The target is an excisionase family DNA binding protein from Intrasporangiaceae, and the binder is a designed miniprotein of 92 residues. Every structure and every binding effect described here is inferred by computation; none has been observed in an experiment.

Target sequence: MGLLMASRLDDLFAPYGEHLTTKELGEIFGVSEPTVRRWLASGVIPAYKVGTSWVILAAEVRDWMEEQRNQ

Starting binder, the first parent sequence: SKEELERAIAEAESQIEALEIVLYSPEFKELFVEELSLNPDGVKDDFKDVYVDMLKEAKDADEEERKRIIEKYIERRENILPVKREELEKLQ

Backbone model:
Amino acid sequence: MGLLMASRLDDLFAPYGEHLTTKELGEIFGVSEPTVRRWLASGVIPAYKVGTSWVILAAEVRDWMEEQRNQ
Amino acid sequence: SKEELERAIAEAESQIEALEIVLYSPEFKELFVEELSLNPDGVKDDFKDVYVDMLKEAKDADEEERKRIIEKYIERRENILPVKREELEKLQ
């Protein structure tokens, strides 16, 4: 269940580095960058607002997506 | 064609994972449904035949039928993956 159930998420995140841009998060969800910014502002997706920018940690987003399925 | 298959697989995986979050996270579901119903142009072209069509089908459905509709769209994507993976394997 652990490693095997997580392999699709691992494959999905493999092209990206430790940090995601808003454009890259949009690629993951299939939505535009303005949509991603509105979703980040809602606070639903784990991310950090630093000044006028977003810091998005790929591992935290991946884990958050996995956690939703287990609930 | 190899690149096209890899892209199709990645897109299907993204669609499945996003729709599972919609299915299992009421908070994300509310955000997803409300935002994309008001702004369908916020969906990337390659995802519109999944997200926009699903939202149109679910528009007047009750909660139980909405869950069934989301599960249907997930299943369609899950059924595509082994076919595309087999096709990719033949090119390698």

## Round 1: positions 35 and 78

Glu35, on the binder's helix 2, forms a salt bridge with the target's Arg38 and packs against its Trp39. Glu78, on helix 4, only grazes the target's Arg8. What happens with glutamate 35 to aspartate and glutamate 78 to isoleucine together?

Result: the pair comes out far behind in the prediction, and the parent sequence stays as it was. The modelling offers no reliable placement for either new side chain. Isoleucine does remove a negative charge near Arg8, which may hurt, but the contacts do not settle which replacement matters.

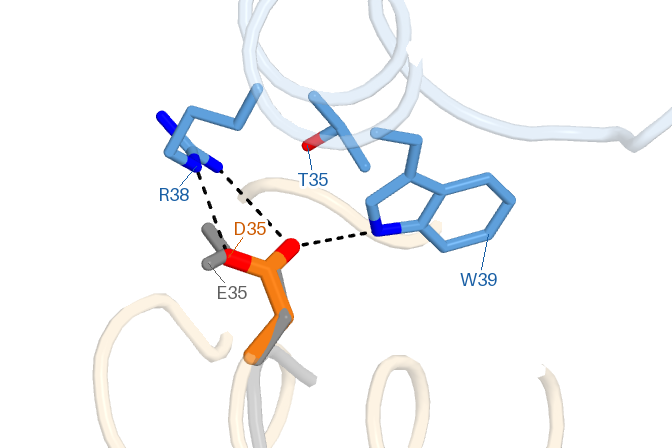
Glutamate 35 to aspartate, with the old side chain in gray, the new one in orange and the target's Thr35, Arg38 and Trp39 in blue. Here and below, any dashes link polar atoms that lie close in one sampled model; the description keeps to bonds found in a majority of the models.

## Round 2: positions 16 and 47

Ile16, on helix 1, packs against the target's Arg8. Phe47, on helix 3, rests on the target's Phe29 and Gly30. Now take isoleucine 16 to tryptophan and phenylalanine 47 to histidine. Does the surface accept a bigger ring at one site and a more polar ring at the other?

Result: this double change is predicted to impair binding severely, so the parent sequence is kept. Neither new residue can be placed with confidence. A likely contributor is histidine's polarity, which suits Phe29 less well than phenylalanine does, though the bulk of tryptophan could matter just as much.

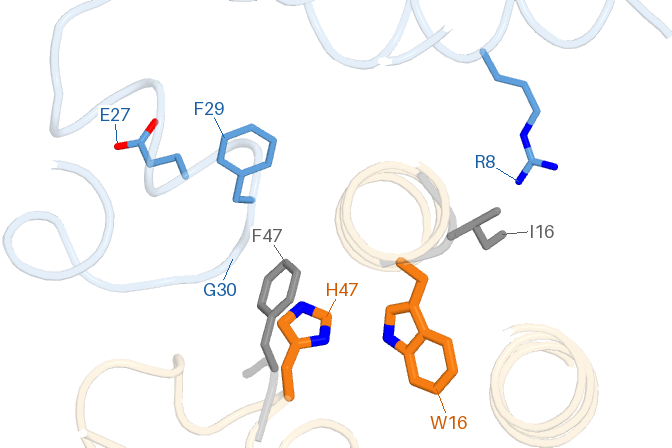
Phenylalanine 47 to histidine and isoleucine 16 to tryptophan, near the target's Arg8, Glu27, Phe29 and Gly30.

## Round 3: positions 24 and 36

Tyr24, near the end of helix 1, lies against the target's Arg69. Leu36, on helix 2, packs on the target's Val31 and Trp39. The replacements are tyrosine 24 to phenylalanine and leucine 36 to tryptophan. One removes a hydroxyl and the other adds a large ring system. How much does either matter?

Result: computed binding goes down by a wide margin, and the parent sequence does not change. No dependable pose emerges. Tryptophan may simply be too large for the space leucine fills, but the two effects cannot be separated here.

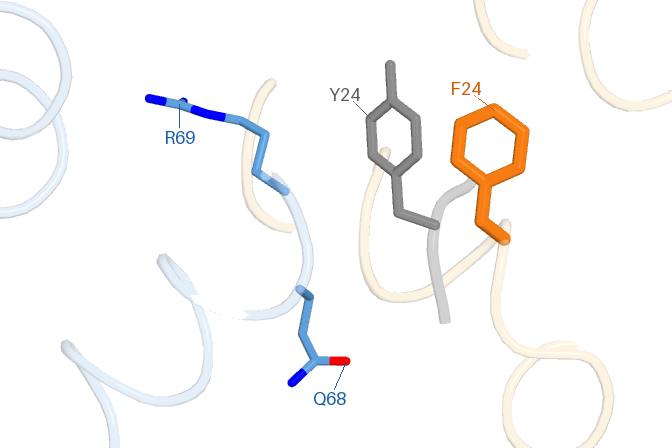
Tyrosine 24 to phenylalanine, laid onto the earlier design's pose, with the target's Gln68 and Arg69.

## Round 4: positions 44 and 51

Lys44 sits in a binder loop, where its backbone hydrogen-bonds with the backbone of the target's Gly30 and its side chain lies along Gly30 and Val31. Tyr51, on helix 3, packs on the target's Phe29, and its side chain hydrogen-bonds to that residue's backbone. What follows from lysine 44 to alanine with tyrosine 51 to phenylalanine?

Result: the variant is expected to be a much weaker binder, and the parent sequence stands. The new contacts cannot be read reliably. One certain loss is chemical: phenylalanine has no hydroxyl, so its side chain cannot make tyrosine's hydrogen bond. Alanine's shorter reach may add to the harm.

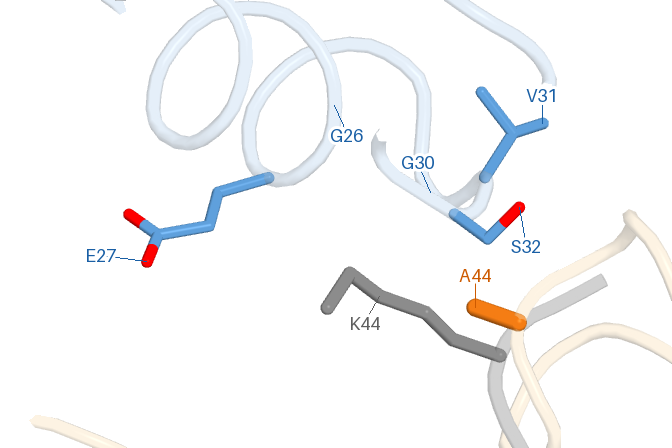
Lysine 44 to alanine, beside the target's Gly26, Glu27, Gly30, Val31 and Ser32.

## Round 5: positions 17 and 18

Glu17, on helix 1, packs on the target's Arg8, Leu9 and Leu12 and forms salt bridges with Arg8 and Arg69. Its neighbor Ala18 only brushes the target's Phe29. Consider glutamate 17 to tyrosine and alanine 18 to leucine. Can extra surface make up for a lost charge?

Result: the pair is predicted to weaken binding greatly, and the parent sequence remains. Yet contacts are plentiful. Tyr17 packs on Met5, Arg8, Leu9, Met65 and Arg69, with a side-chain hydrogen bond to the backbone of Leu9, and Leu18 packs on Phe29. Elsewhere, Phe28 loses Phe29 and Leu36 loses Val31. The likely cost is that neutral tyrosine cannot form salt bridges with the two arginines.

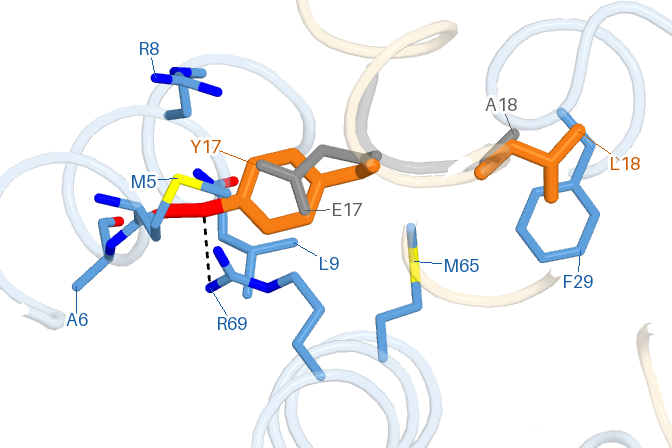
Glutamate 17 to tyrosine and alanine 18 to leucine, among the target's Met5, Ala6, Arg8, Leu9, Phe29, Met65 and Arg69.

## Round 6: positions 25 and 35

Ser25, in the loop after helix 1, packs on the target's Gln68. Glu35 is the residue paired with Arg38 and resting on Trp39. Does the interface tolerate serine 25 to tyrosine together with glutamate 35 to asparagine?

Result: it falls far behind in the prediction, leaving the parent sequence in place. Neither side chain settles into a credible position. Asparagine is neutral, so it cannot keep the salt bridge to Arg38; that is a plausible part of the loss, with tyrosine's bulk at position 25 another candidate.

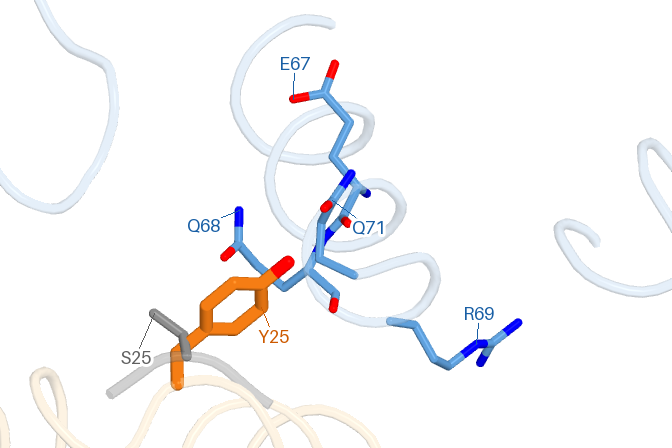
Serine 25 to tyrosine, laid onto the earlier design's pose, with the target's Glu67, Gln68, Arg69 and Gln71.

## Round 7: positions 18 and 28

Phe28, on helix 2, packs among the target's Phe29, Trp39, Val44 and Trp64. Ala18 still just brushes Phe29. If aromatic contact is good, is more of it better? The replacements are alanine 18 to tyrosine and phenylalanine 28 to tryptophan.

Result: computed binding drops heavily, and the parent sequence holds. The pose is too uncertain to interpret in detail. Both new side chains are larger than the old ones, so crowding is a reasonable inference, though not one the contacts can confirm.

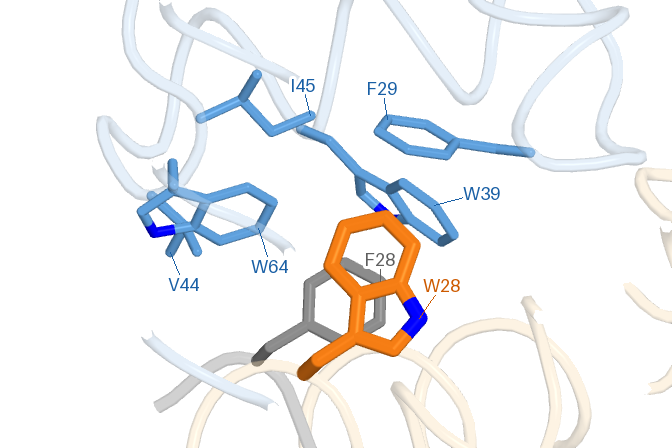
Phenylalanine 28 to tryptophan, with the target's Phe29, Trp39, Val44, Ile45 and Trp64.

## Round 8: positions 27 and 43

Glu27, at the start of helix 2, packs against the target's Val44. Val43, in a loop, makes only slight contact with the target's Gly30 and Val31. What do glutamate 27 to glutamine and valine 43 to alanine do, given that both look modest?

Result: the change is predicted to impair binding badly, and the parent sequence is retained. There is no trustworthy new pose. Glutamine is nearly the same size as glutamate but lacks its charge, and alanine is smaller than valine. Nothing in the known contacts explains so large a drop.

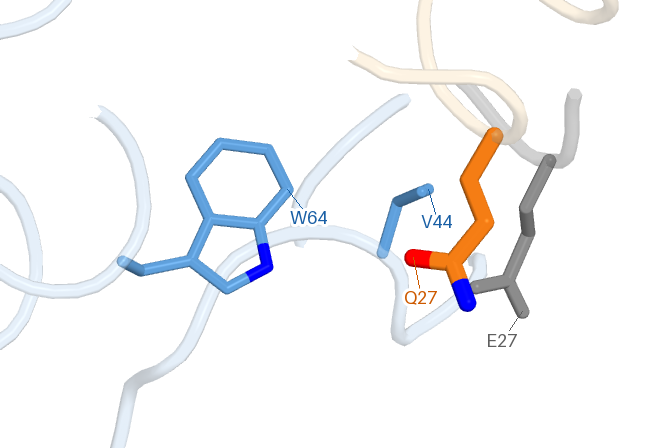
Glutamate 27 to glutamine, near the target's Val44 and Trp64.

## Round 9: positions 10 and 77

Ala10, on helix 1, barely reaches the target's Leu12. Arg77, on helix 4, has no lasting contact with the target. Now try alanine 10 to arginine and arginine 77 to glutamine. Can a long side chain find something to hold at the edge?

Result: the variant comes out ahead in the prediction, and both replacements enter the parent sequence. The side chain of Arg10 hydrogen-bonds to the backbone of Asp11 and Leu12 and packs on Pro15. Gln77 still has no steady contact, while Glu35 loses its packing on Trp39. Arginine's length and hydrogen-bonding ability probably help, although the partner change is not ruled out.

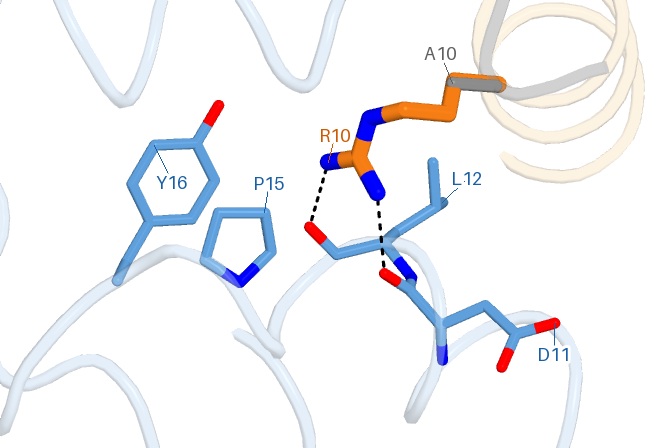
Alanine 10 to arginine, beside the target's Asp11, Leu12, Pro15 and Tyr16.

## Round 10: positions 13 and 17

Glu13, on helix 1, packs on the target's Arg8 but sits near Asp11, which carries the same charge. Glu17 still bridges Arg8 and Arg69 while packing on Arg8, Leu9 and Leu12. What do glutamate 13 to isoleucine and glutamate 17 to aspartate change?

Result: computed binding stays about level, so the parent sequence is not replaced. Ile13 packs on Arg8 and Leu12. Asp17 keeps the salt bridge with Arg8 and touches Leu9, but loses the one with Arg69. Glu20 gains a salt bridge with Arg8, while Tyr24 lets go of Arg69. Gains and losses may roughly cancel, with the acid at 17 still preserving part of the charge pairing.

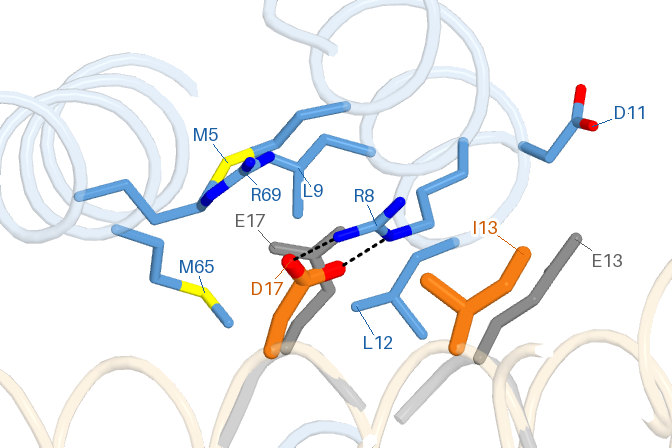
Glutamate 17 to aspartate and glutamate 13 to isoleucine, with the target's Met5, Arg8, Leu9, Asp11, Leu12, Met65 and Arg69.

## Round 11: positions 14 and 28

The side chain of Ser14, on helix 1, hydrogen-bonds to the backbone of the target's Ile28. Phe28 occupies its aromatic and greasy surroundings as before. Would serine 14 to threonine and phenylalanine 28 to leucine serve equally well?

Result: the pair is expected to be a far weaker binder, and the parent sequence carries on. No firm pose is available. Leucine is hydrophobic but not aromatic, so it may be a poorer match for Phe29, Trp39 and Trp64. Threonine's share remains unknown.

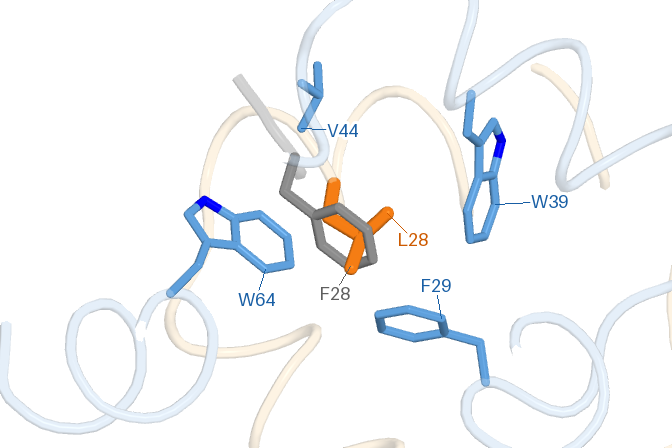
Phenylalanine 28 to leucine, among the target's Phe29, Trp39, Val44 and Trp64.

## Round 12: positions 31 and 36

Leu31, on helix 2, packs on the target's Trp39 and Val44; Leu36, further along, covers Val31 and Trp39. What if the first becomes aromatic and the second charged, through leucine 31 to phenylalanine and leucine 36 to glutamate?

Result: binding is predicted to weaken sharply, and the parent sequence is unchanged. The modelled arrangement is not dependable. A charged glutamate is a poor chemical match for Val31 and Trp39, which is a likely problem, but the larger ring at 31 may contribute too.

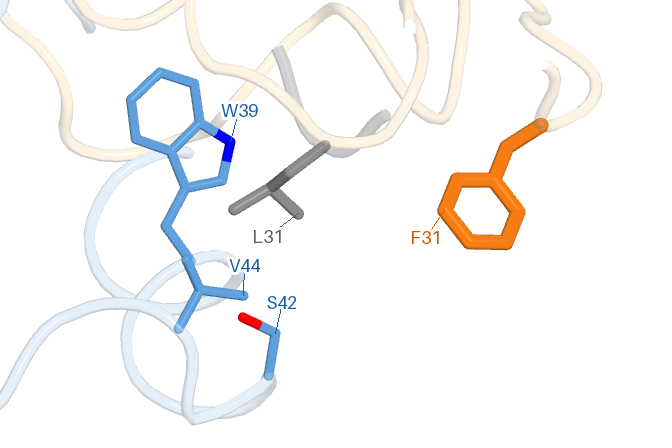
Leucine 31 to phenylalanine, laid onto the earlier design's pose, with the target's Trp39, Ser42 and Val44.

## Round 13: positions 17 and 31

Back to Glu17, with its salt bridges to Arg8 and Arg69, and Leu31, with its packing on Trp39 and Val44. The replacements are glutamate 17 to lysine and leucine 31 to methionine. What does reversing a charge do here, alongside a swap of one hydrophobic side chain for another?

Result: the variant trails the parent sequence by a long way in the prediction, and is not adopted. Its side chains have no secure placement. Lysine's positive charge should repel the two arginines, a probable source of trouble; methionine's effect is not isolated.

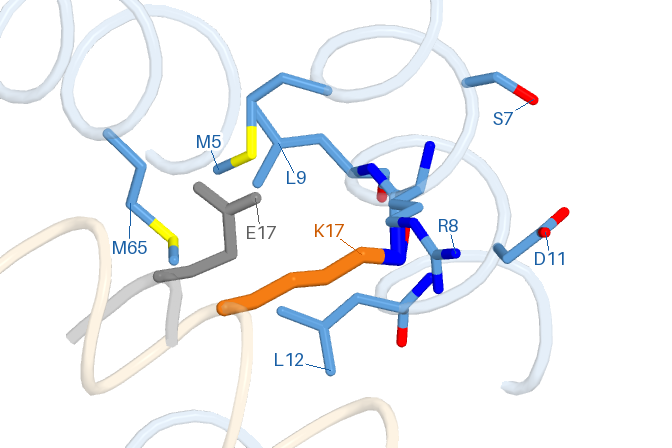
Glutamate 17 to lysine, near the target's Met5, Ser7, Arg8, Leu9, Asp11, Leu12 and Met65.

## Round 14: positions 10 and 25

Arg10 hydrogen-bonds through its side chain to the backbone of Asp11 and Leu12 and packs on Pro15. Ser25 packs on Gln68. Is any positive charge enough at position 10? The test is arginine 10 to lysine, together with serine 25 to aspartate.

Result: computed binding goes down, clearly though not drastically, and the parent sequence stays. Lys10 keeps only the hydrogen bond to the backbone of Asp11. Asp25 makes marginal contact with Trp64 and Gln68, and Tyr24 loses its packing on Arg69. Lysine has fewer hydrogen-bonding groups than arginine, which may account for part of the decline.

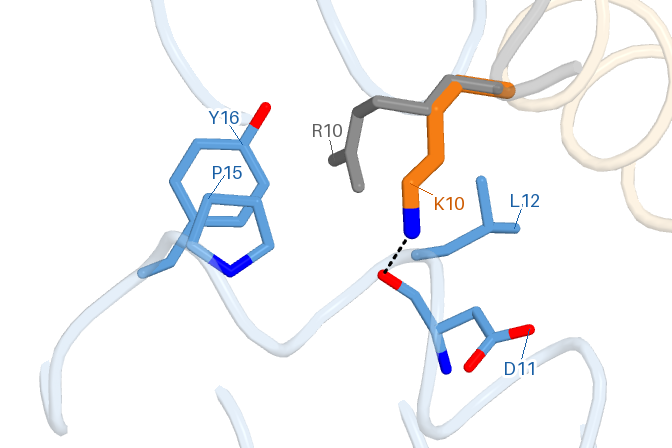
Arginine 10 to lysine, beside the target's Asp11, Leu12, Pro15 and Tyr16.

## Round 15: positions 31 and 85

Leu31 again packs on Trp39 and Val44. Arg85, on helix 4, comes only marginally near the target's Asp11. What is the effect of leucine 31 to glutamine with arginine 85 to isoleucine?

Result: the prediction puts this variant far behind, and the parent sequence continues. The new contacts remain unresolved. Glutamine brings a polar group to a place where leucine meets Trp39 and Val44, a plausible mismatch, while the loss of Arg85's charge could also play a part.

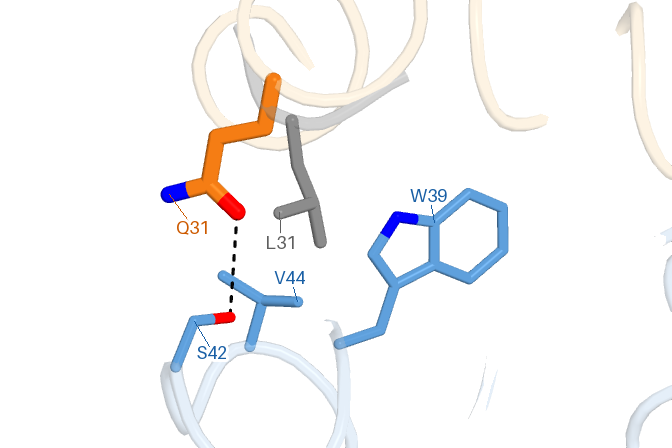
Leucine 31 to glutamine, with the target's Trp39, Ser42 and Val44.

## Round 16: positions 14 and 18

Ser14 holds the backbone of Ile28 with a side-chain hydrogen bond, and Ala18 hardly meets Phe29. Consider serine 14 to leucine and alanine 18 to valine. Is it worth giving up a hydrogen bond for more hydrophobic surface?

Result: the pair is predicted to improve binding, and both replacements join the parent sequence. Leu14 packs on Leu12 and Ile28, and Val18 packs on Phe29. Arg10 moves its packing from Pro15 to Leu12, Tyr51 gains Gly30, Glu13 is no longer close to Asp11, and Ile16 loses Arg8. Hydrophobic side chains facing hydrophobic neighbors offer a likely reason, shared between the two changes.

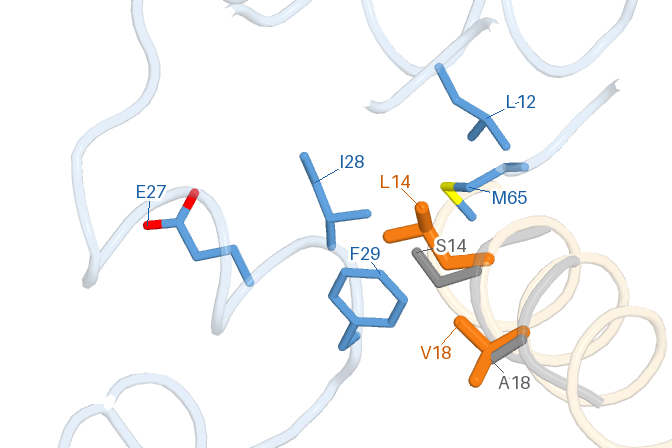
Serine 14 to leucine and alanine 18 to valine, near the target's Leu12, Glu27, Ile28, Phe29 and Met65.

## Round 17: positions 21 and 35

Ile21, on helix 1, packs on the target's Trp64, Met65 and Gln68. Glu35 bridges Arg38 and packs on Trp39. What comes of isoleucine 21 to threonine and glutamate 35 to aspartate?

Result: this variant is expected to be a stronger binder, and both replacements are carried forward in the parent sequence. Thr21 keeps its predecessor's packing and adds a hydrogen bond to Arg69. Asp35 keeps the salt bridge and gains a hydrogen bond to Trp39. Glu17 now packs on Leu12 and hydrogen-bonds to Arg69 through its own backbone, Tyr24 gains Gln68, and Phe28 loses Phe29. The added polar contacts probably help, though no single one can be credited.

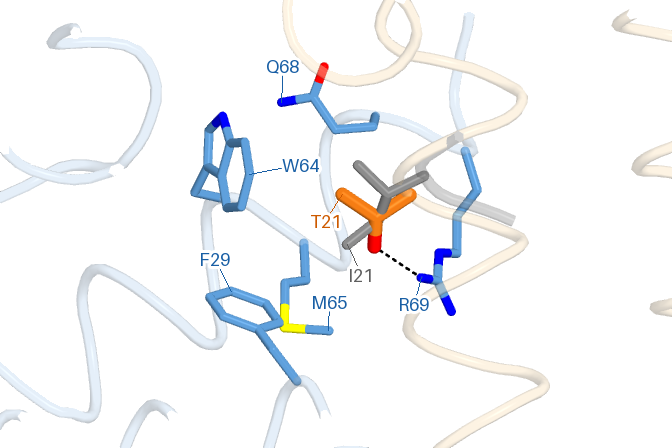
Isoleucine 21 to threonine, with the target's Phe29, Trp64, Met65, Gln68 and Arg69.

## Round 18: positions 17 and 51

Glu17 packs on Arg8, Leu9 and Leu12, bridges Arg8 and Arg69, and has its backbone hydrogen bond to Arg69. Tyr51 packs on Phe29 and Gly30, and its side chain hydrogen-bonds to the backbone of Phe29. How does this setting take glutamate 17 to tyrosine and tyrosine 51 to tryptophan?

Result: computed binding falls steeply, and the parent sequence is kept. Tyr17 still packs on Arg8, Leu9 and Leu12, but its salt bridges and backbone hydrogen bond are gone. Trp51 touches only Gly30. Thr21 loses its hydrogen bond to Arg69, and Glu78 its salt bridge with Arg8; Asn39 newly packs on Arg38. Lost charge pairing is a likely factor, alongside the lost contacts at 51.

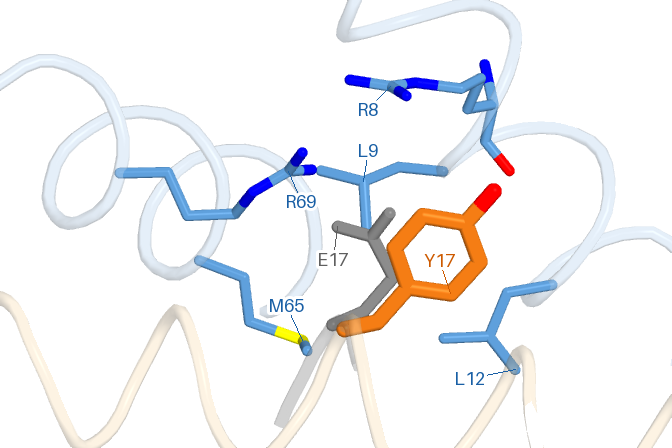
Glutamate 17 to tyrosine, among the target's Arg8, Leu9, Leu12, Met65 and Arg69.

## The best design and its lessons

The overall best is the parent sequence formed in round 17. It differs from the start by arginine 10, leucine 14, valine 18, threonine 21, aspartate 35 and glutamine 77, and its predicted binding is far better than the starting design's.

Best binder sequence: SKEELERAIREAELQIEVLETVLYSPEFKELFVEDLSLNPDGVKDDFKDVYVDMLKEAKDADEEERKRIIEKYIERQENILPVKREELEKLQ

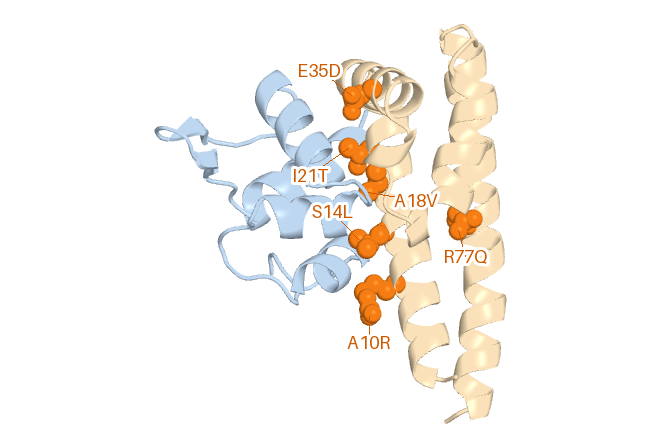
The whole final complex, with the target in pale blue, the binder in pale orange and the side chains that differ from the start as orange spheres.

What does this target want from a binder? Along helix 1, the predictions favor an acid at 17, facing Arg8 and Arg69. Tyrosine and lysine there both accompany large losses, while aspartate roughly holds level, always with a partner change. Arginine at 10 looks better than alanine or lysine, with the same caution. Leucine at 14 and valine at 18 suit the hydrophobic patch of Leu12, Ile28 and Phe29, but bulk has limits: leucine or tyrosine at 18 appears only in variants that fall far behind. Threonine at 21 combines packing with a hydrogen bond to Arg69.

On helix 2, the predictions favor phenylalanine at 28 and leucine at 31 and 36, set against Val31, Trp39, Val44 and Trp64. Every substitute tried at these positions, whether larger, polar or merely different in shape, belongs to a pair with a large predicted loss. An acid at 35 serves Arg38. Aspartate there features in both a failing pair and a winning one, so its value seems to depend on its companions and background.

On the loop and helix 3, lysine 44 and tyrosine 51 hold the stretch from Phe29 to Val31, and the predictions give no support for trimming the first or replacing the second with phenylalanine or tryptophan. The safest reading is to keep negative charge facing the target's arginines, keep well-fitted hydrophobic side chains around Trp39, and avoid swapping either for sheer size. Because the replacements came in pairs, testing them singly would show which ones truly matter.